# Fitting a minibinder to a DUF4303 surface

Exposed backbone needs hydrogen-bond partners, hydrophobic side chains favor burial, and charged groups are costly to strip of water. This site on a DUF4303 domain-containing protein from Gammaproteobacteria presented all three, largely on loops, to an 84-residue minibinder. The structures, like the effect of every swap, were computed rather than measured.

Target: MFEQFKNSIINRYQSLGLEELAGYLDSQREFFSEYEIQVIDFEFNPDHEGELIINFLVTGEDSWKEKIKRNSDFYTTDWKFYLFNIDTAPSEMLSEALHFELGPFIDDLSYEEIHSFYDELFLVLSDVVKADLVRSVIKKYKLADNFRIQLIDSRDDKDYFE

Starting binder: MTIEPKKPDIDDEIVERAVELLRGLNREARKLNFYELADLLRERLAEEFPDFEVAGRPRRNGFFLVLRSPEDRASRLNVRITKD

A model of the two together, with the target as the first chain:
Amino acid sequence: MFEQFKNSIINRYQSLGLEELAGYLDSQREFFSEYEIQVIDFEFNPDHEGELIINFLVTGEDSWKEKIKRNSDFYTTDWKFYLFNIDTAPSEMLSEALHFELGPFIDDLSYEEIHSFYDELFLVLSDVVKADLVRSVIKKYKLADNFRIQLIDSRDDKDYFE
Amino acid sequence: MTIEPKKPDIDDEIVERAVELLRGLNREARKLNFYELADLLRERLAEEFPDFEVAGRPRRNGFFLVLRSPEDRASRLNVRITKD
Repeated sequence: MFEQFKNSIINRYQSLGLEELAGYLDSQREFFSEYEIQVIDFEFNPDHEGELIINFLVTGEDSWKEKIKRNSDFYTTDWKFYLFNIDTAPSEMLSEALHFELGPFIDDLSYEEIHSFYDELFLVLSDVVKADLVRSVIKKYKLADNFRIQLIDSRDDKDYFE
Repeated sequence: MTIEPKKPDIDDEIVERAVELLRGLNREARKLNFYELADLLRERLAEEFPDFEVAGRPRRNGFFLVLRSPEDRASRLNVRITKD
């Protein structure tokens, strides 16, 4: 019962994510035309909002960090374009799909079942962010020589893009 | 609470007003849990800066607030809040 329902949600995440993500990224190219992108960080917190957040590191931000002189390292939360797509339709659509479809069943699931399901969602999102459609759009951005993409699970620091 | 503004590409006056507002809430903050505090701070910033969009998300290393201009998306201020 849950396995069939789980597969339905996973298929929806793959379907909604691919075209919506590629379209969103394509629509942001003009805004980012004056920036050279060093990192695109895809952030997904299924145990929280369940939205797909896109954070951007542009080249040249290191001088900002040095000026502040704080105890912390330069993390994604220090980036100028942290939480860039918050409250946008692509972010909200994934969150709504998770909560609307899974919510009625979550009380019947063990901790292990829930977290195993989150792992599977990360694998789906990994396929989405690696897809040729998404990658072809990202290649149209101005990318730094050391450009990279990441999809890090904050629960265990696993990078699902690698 | 600890208030860490991330150096913004926005008017210094706005940064100063935001930090002063947030620091003025320290006494009230002591009695709130993390989520109640996040809601209070978001509400008060929205009241002080009605021309800005105010958004926030809890994360493991603090609550993060974003003030951003709807007219100039590069004009934004990120603030990290941690509860002492």

The starting design, our first running best, met the target mainly through its strands. Binder Ala55, Phe64 and Val66 covered target Ile86, Tyr82 and Leu83, respectively, amid salt bridges and hydrogen bonds to the target backbone.

## Across the binder's sheet

The first step, the R59K, A74T and R76A mutant, was expected to bind far less avidly than the running best. Binder Arg59 had paired with target Glu43 and Glu49, Ala74 had rested on target Phe31, and Arg76 had hydrogen-bonded to the target backbone at Lys80 and Tyr82. The mutant could not be placed reliably, and no single swap could be blamed.

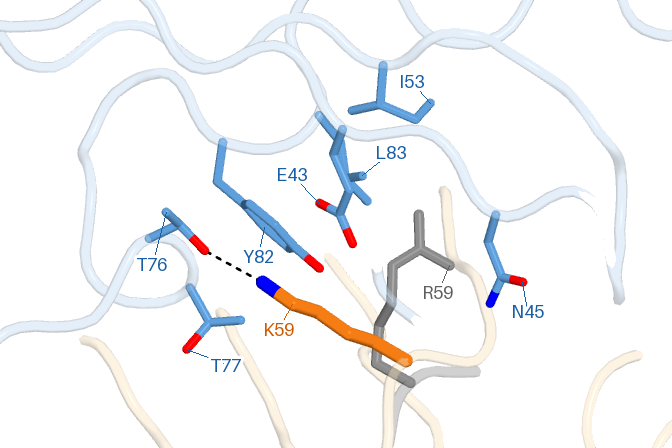
R59K near target Glu43 and Tyr82, with the old side chain gray, the new one orange and target residues blue. Throughout, dashed lines are the polar contacts of just the one model drawn; the description keeps to bonds found in a majority of the models.

Together, P8H, P58I and A74T were predicted to leave binding about unchanged. In a shifted pose, binder His8 hydrogen-bonded to the backbone of target Asp78, Ile58 leaned on target His48, and position 74 moved from target Phe31 to Phe81. Binder Lys6, Lys7 and Asp9 lost contacts, perhaps offsetting the gains, and the starting design stayed.

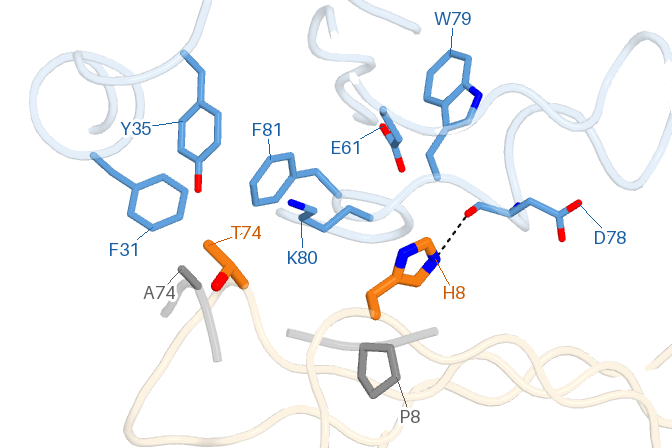
A74T and P8H with target Phe31, Asp78, Lys80 and Phe81.

Y35R with G56I made predicted binding weaker. Binder Tyr35, on the second helix, had no steady partner, and Gly56, on the second strand, only grazed target Ile86. With the new pose uncertain, the contacts offered no explanation.

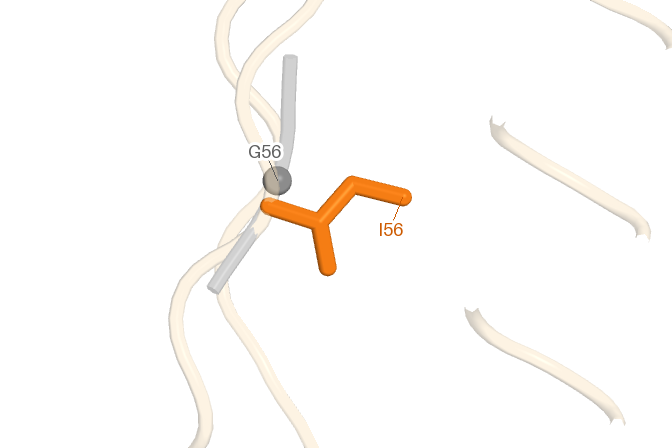
G56I, with no target residue near enough to be drawn.

The binder bearing K7L and P8I was expected to stick less well than the running best. On its first strand, Lys7 had lain against target Trp64, which Pro8 just brushed. No dependable pose emerged, so the replacements' contacts remained unknown.

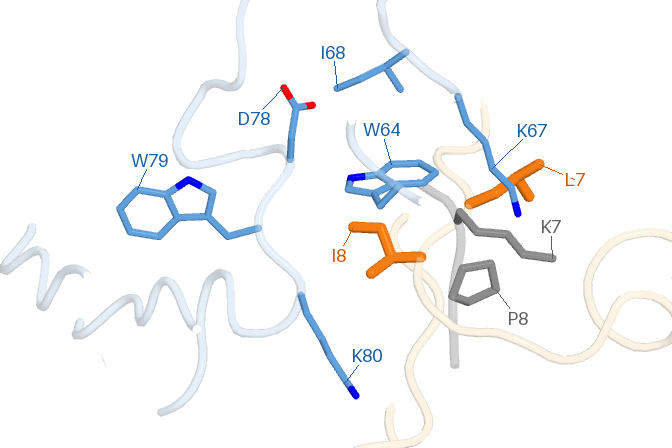
P8I and K7L with target Trp64, Asp78 and Lys80.

## The second strand and its adjoining loop

Relative to the running best, P8H, R57N and P58I made the modelled interaction stronger, and all three were carried forward. Binder Arg57 had formed salt bridges with target Glu51 and Asp87. As the pose shifted, the shorter Asn57 hydrogen-bonded to target Glu43 and Tyr82 and nestled against Ile53 and Leu83. Binder His8 and Ile58 repeated their contacts from the second step. That comparison suggested a compact amide suited this partly polar, partly greasy spot, although the earlier variant also carried A74T, so R57N was not isolated.

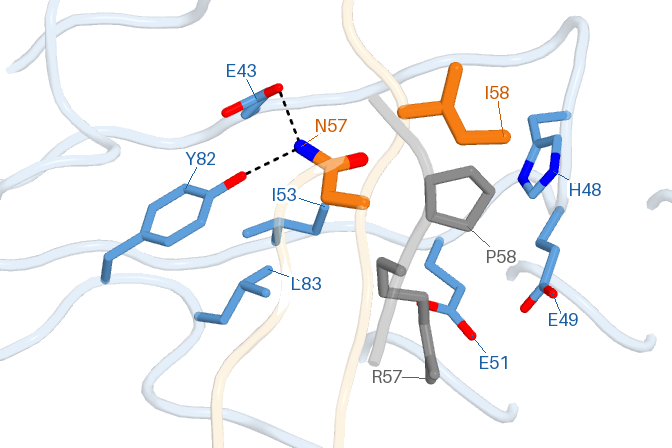
R57N and P58I with target Glu43, His48, Ile53, Tyr82 and Leu83.

Against the target, the R60H form was predicted to perform better than the running best, and it was kept. In the binder's loop, Arg60 had made a salt bridge with target Asp157. His60 hydrogen-bonded to that aspartate, lay along target Arg155 through Asp157, and paired its backbone with that of target Ser154. The backbone of binder Ile58 also gained a hydrogen bond to target Asn45. The compact ring probably let the loop settle closer.

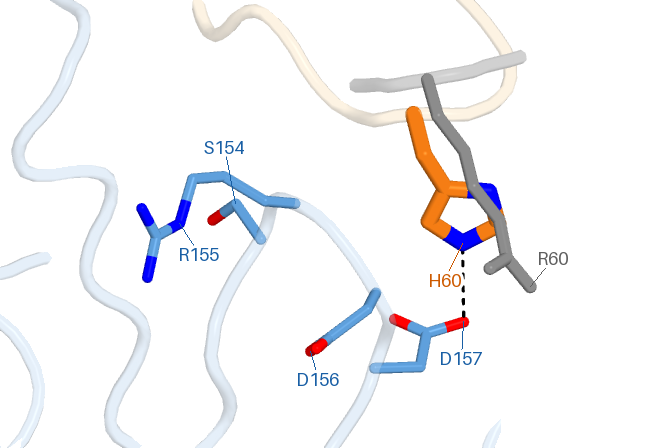
R60H with target Ser154, Arg155, Asp156 and Asp157.

## Along the target's aromatic loop

The H8Q and R73W mutant was expected to bind less avidly than the running best. Binder His8 had held the backbone of target Asp78 and rested on Trp79 and Lys80, whereas Gln8 hardly reached the target. Binder Trp73 added packing against target Lys80 and Phe81 but lacked arginine's hydrogen bond to target Gln28. Binder Asn57 also lost its bond to target Tyr82. Either swap could have been responsible.

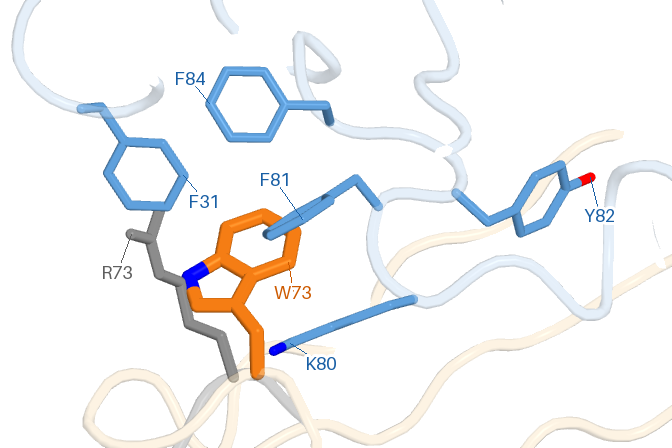
R73W with target Phe31, Lys80, Phe81 and Phe84, the old binder laid onto the new pose.

On its own, R76P was predicted to weaken binding sharply. From the binder's fourth strand, Arg76 had hydrogen-bonded to the backbone of target Lys80 and Tyr82, and the mutant gave no trustworthy pose. Proline lacks an amide hydrogen and constrains the backbone, so it may have distorted the strand as well as removing those bonds.

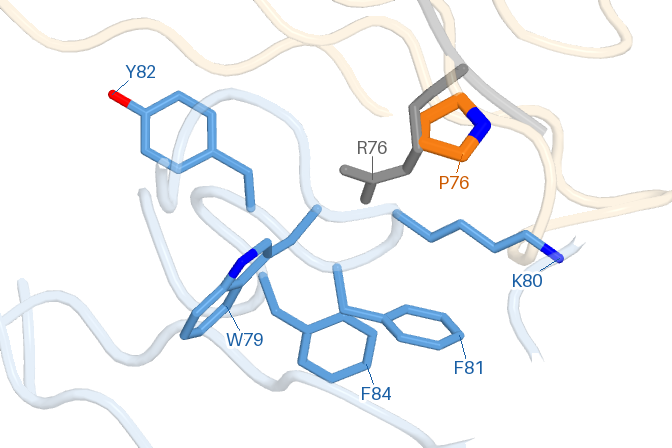
R76P with target Trp79, Lys80, Phe81 and Tyr82.

K6N made computed binding weaker. Binder Lys6 only skimmed target Asp78 by this stage, and asparagine did the same. Longer-range attraction to the aspartate may have been lost, but the direct contacts did not explain the result.

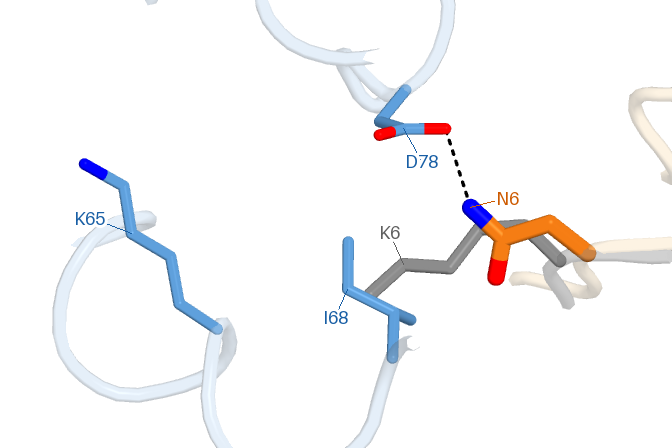
K6N with target Lys65, Ile68 and Asp78.

## The acidic patch and the aromatic rings

The binder bearing G56I, R59K and N61D was expected to stick less well than the running best. Its Lys59 preserved arginine's salt bridges with target Glu43 and Asp157, Ile56 found no steady partner, and Asp61 just approached target Tyr75. Adding a carboxylate near an acidic surface might have been unfavorable, but the contacts singled out no cause.

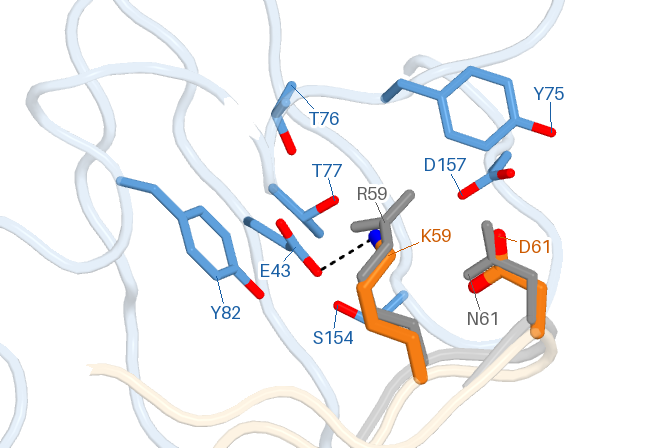
R59K and N61D with target Glu43, Tyr75 and Asp157.

Relative to the running best, R73I made the predicted interaction weaker. Binder Ile73 still sat against target Phe31 and Phe84, but its side chain could not hydrogen-bond to target Gln28. Farther away, binder Arg42 lost a salt bridge with target Glu49. A short, branched side chain may have covered the two rings less well than arginine's long chain and flat guanidinium group.

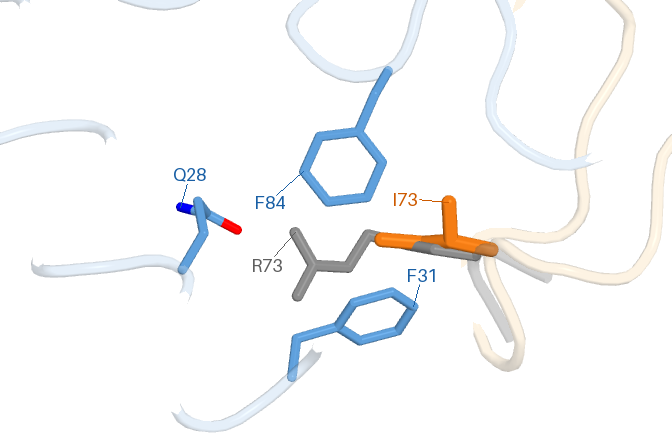
R73I with target Gln28, Phe31 and Phe84.

Against the target, the F64Q and A74L form was predicted to perform far worse than the running best. On the binder's third strand, Gln64 retained phenylalanine's contacts with target Thr77 and Tyr82 and added a hydrogen bond to the tyrosine. Binder Leu74 additionally reached target Phe31, while binder His8 lost its bond to the backbone of target Asp78. Losing aromatic surface or crowding the binder's loop could have outweighed the new contacts.

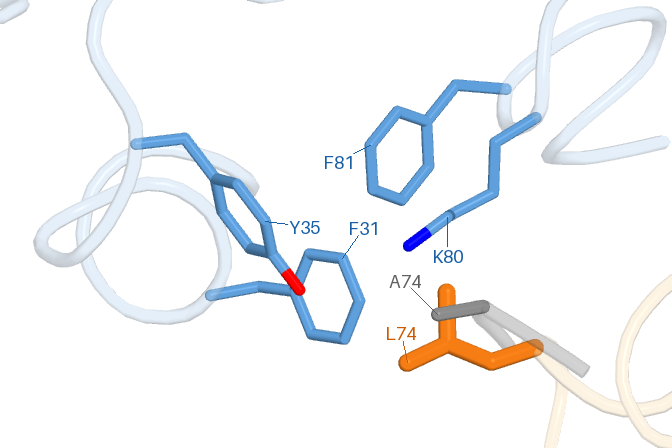
A74L with target Phe31, Tyr35, Lys80 and Phe81.

In the next step, R73Y was predicted to leave binding essentially unchanged, and arginine stayed. Like isoleucine, binder Tyr73 gave up the bond to target Gln28 while covering Phe31 and Phe84. That bond therefore seemed dispensable when a suitably sized, flat side chain lay against the rings.

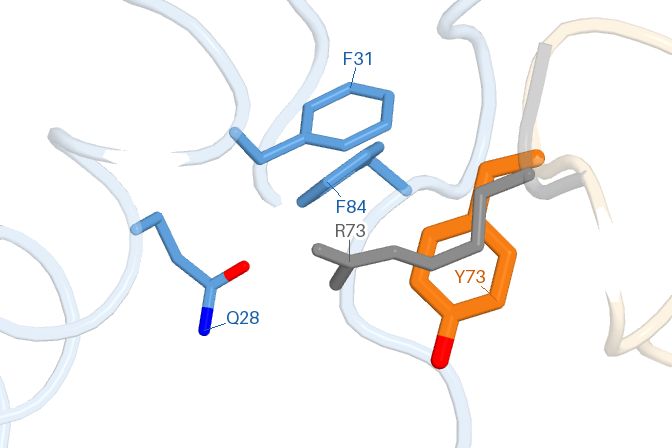
R73Y with target Gln28, Phe31 and Phe84.

## The strands over target Lys80 to Ile86

G56I with R76A made predicted binding stronger, and both were carried forward. Binder Ile56 only grazed target Leu83, as glycine had, and Ala76 surrendered arginine's bonds to the target backbone. Elsewhere, binder Asp9 gained a salt bridge with target Lys80 and Ala55 settled on target Leu83, although the backbone bonds of binder Ile58 and His60 disappeared. Removing a positive charge beside target Lys80 may have helped the sheet reseat. Neither swap was tested alone, and both had appeared in losing combinations, so the surrounding sequence mattered.

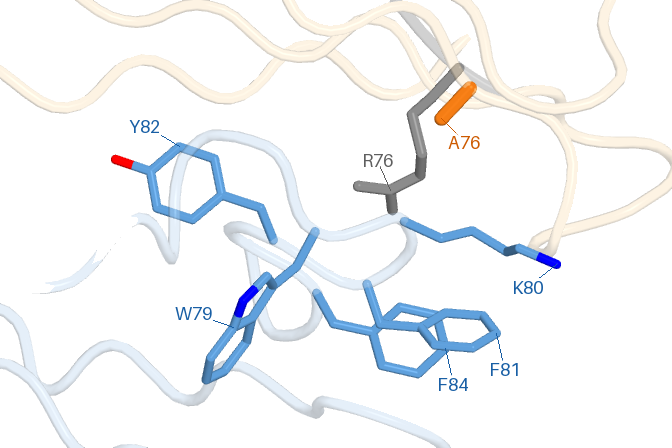
R76A with target Trp79, Lys80, Phe81 and Tyr82.

The binder bearing G24S and A55P was expected to stick about as well as the running best, and was not kept. Position 24, on its first helix, had no steady target contact either way, while Pro55 covered target Leu83 and Ile86 as alanine had.

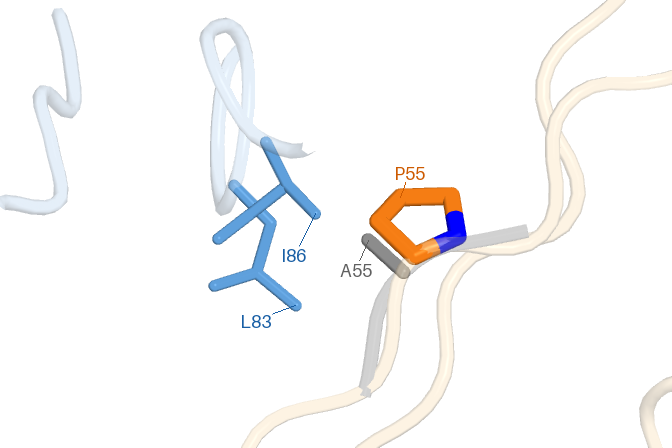
A55P with target Leu83 and Ile86.

Relative to the running best, A55P alone made the modelled interaction neither clearly stronger nor weaker, so alanine stayed. Packing against target Leu83 and Ile86 persisted, and the backbone bonds of binder Ile58 and His60 returned without evident benefit. Either small nonpolar residue apparently suited this patch.

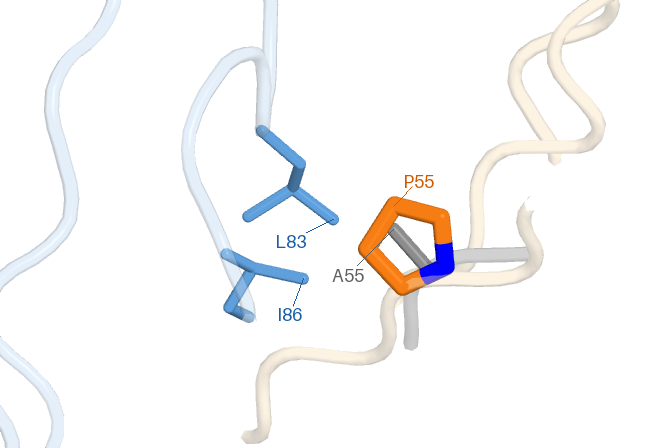
A55P as a single swap, with target Leu83 and Ile86.

Against the target, the E53K form was predicted to perform on a par with the running best, and was not adopted. Neither glutamate nor lysine at this position on the binder's second strand engaged the target steadily, which probably explained the tolerance of a reversed charge.

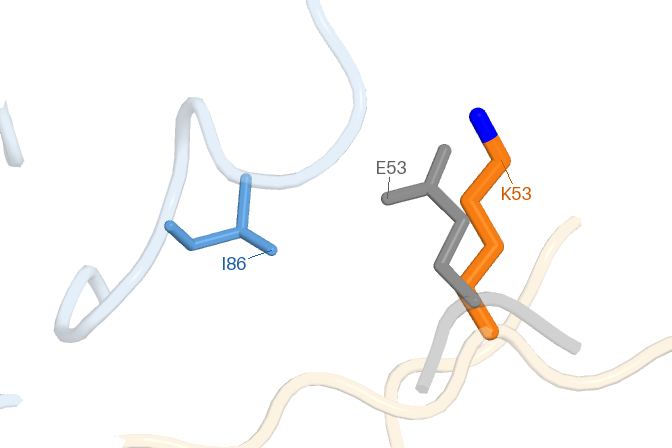
E53K with target Ile86.

## The interface as a whole

The overall best design carried P8H, G56I, R57N, P58I, R60H and R76A. It had a confidently modelled interface and was predicted to bind far better than the start.

Final binder: MTIEPKKHDIDDEIVERAVELLRGLNREARKLNFYELADLLRERLAEEFPDFEVAINIRHNGFFLVLRSPEDRASALNVRITKD

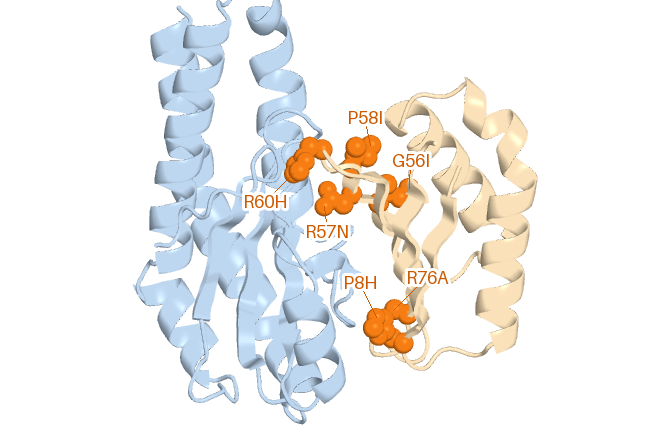
The final complex, with the target pale blue, the binder pale orange and side chains that differ from the start as orange spheres.

The predictions favored a nonpolar center, with binder Phe64 and Val66 over target Tyr82 and Leu83, and a small residue, alanine or proline, at binder position 55. Around it they favored compact polar groups: binder His8 at the backbone of target Asp78, Asn57 between target Glu43 and Tyr82, and His60 against target Arg155. Only His60 was shown to help as a single swap.

The best model also paired binder Arg59 with target Glu43 and Asp9 with target Lys80, while binder Arg68 and Asn78, never varied, held the target backbone. At binder position 73, the predictions preferred arginine or tyrosine against target Phe31 and Phe84. In the binder, they argued against proline at 76, isoleucine at 73, asparagine at 6 and the pairing of Gln64 with Leu74, whose added contacts came with much weaker predicted binding.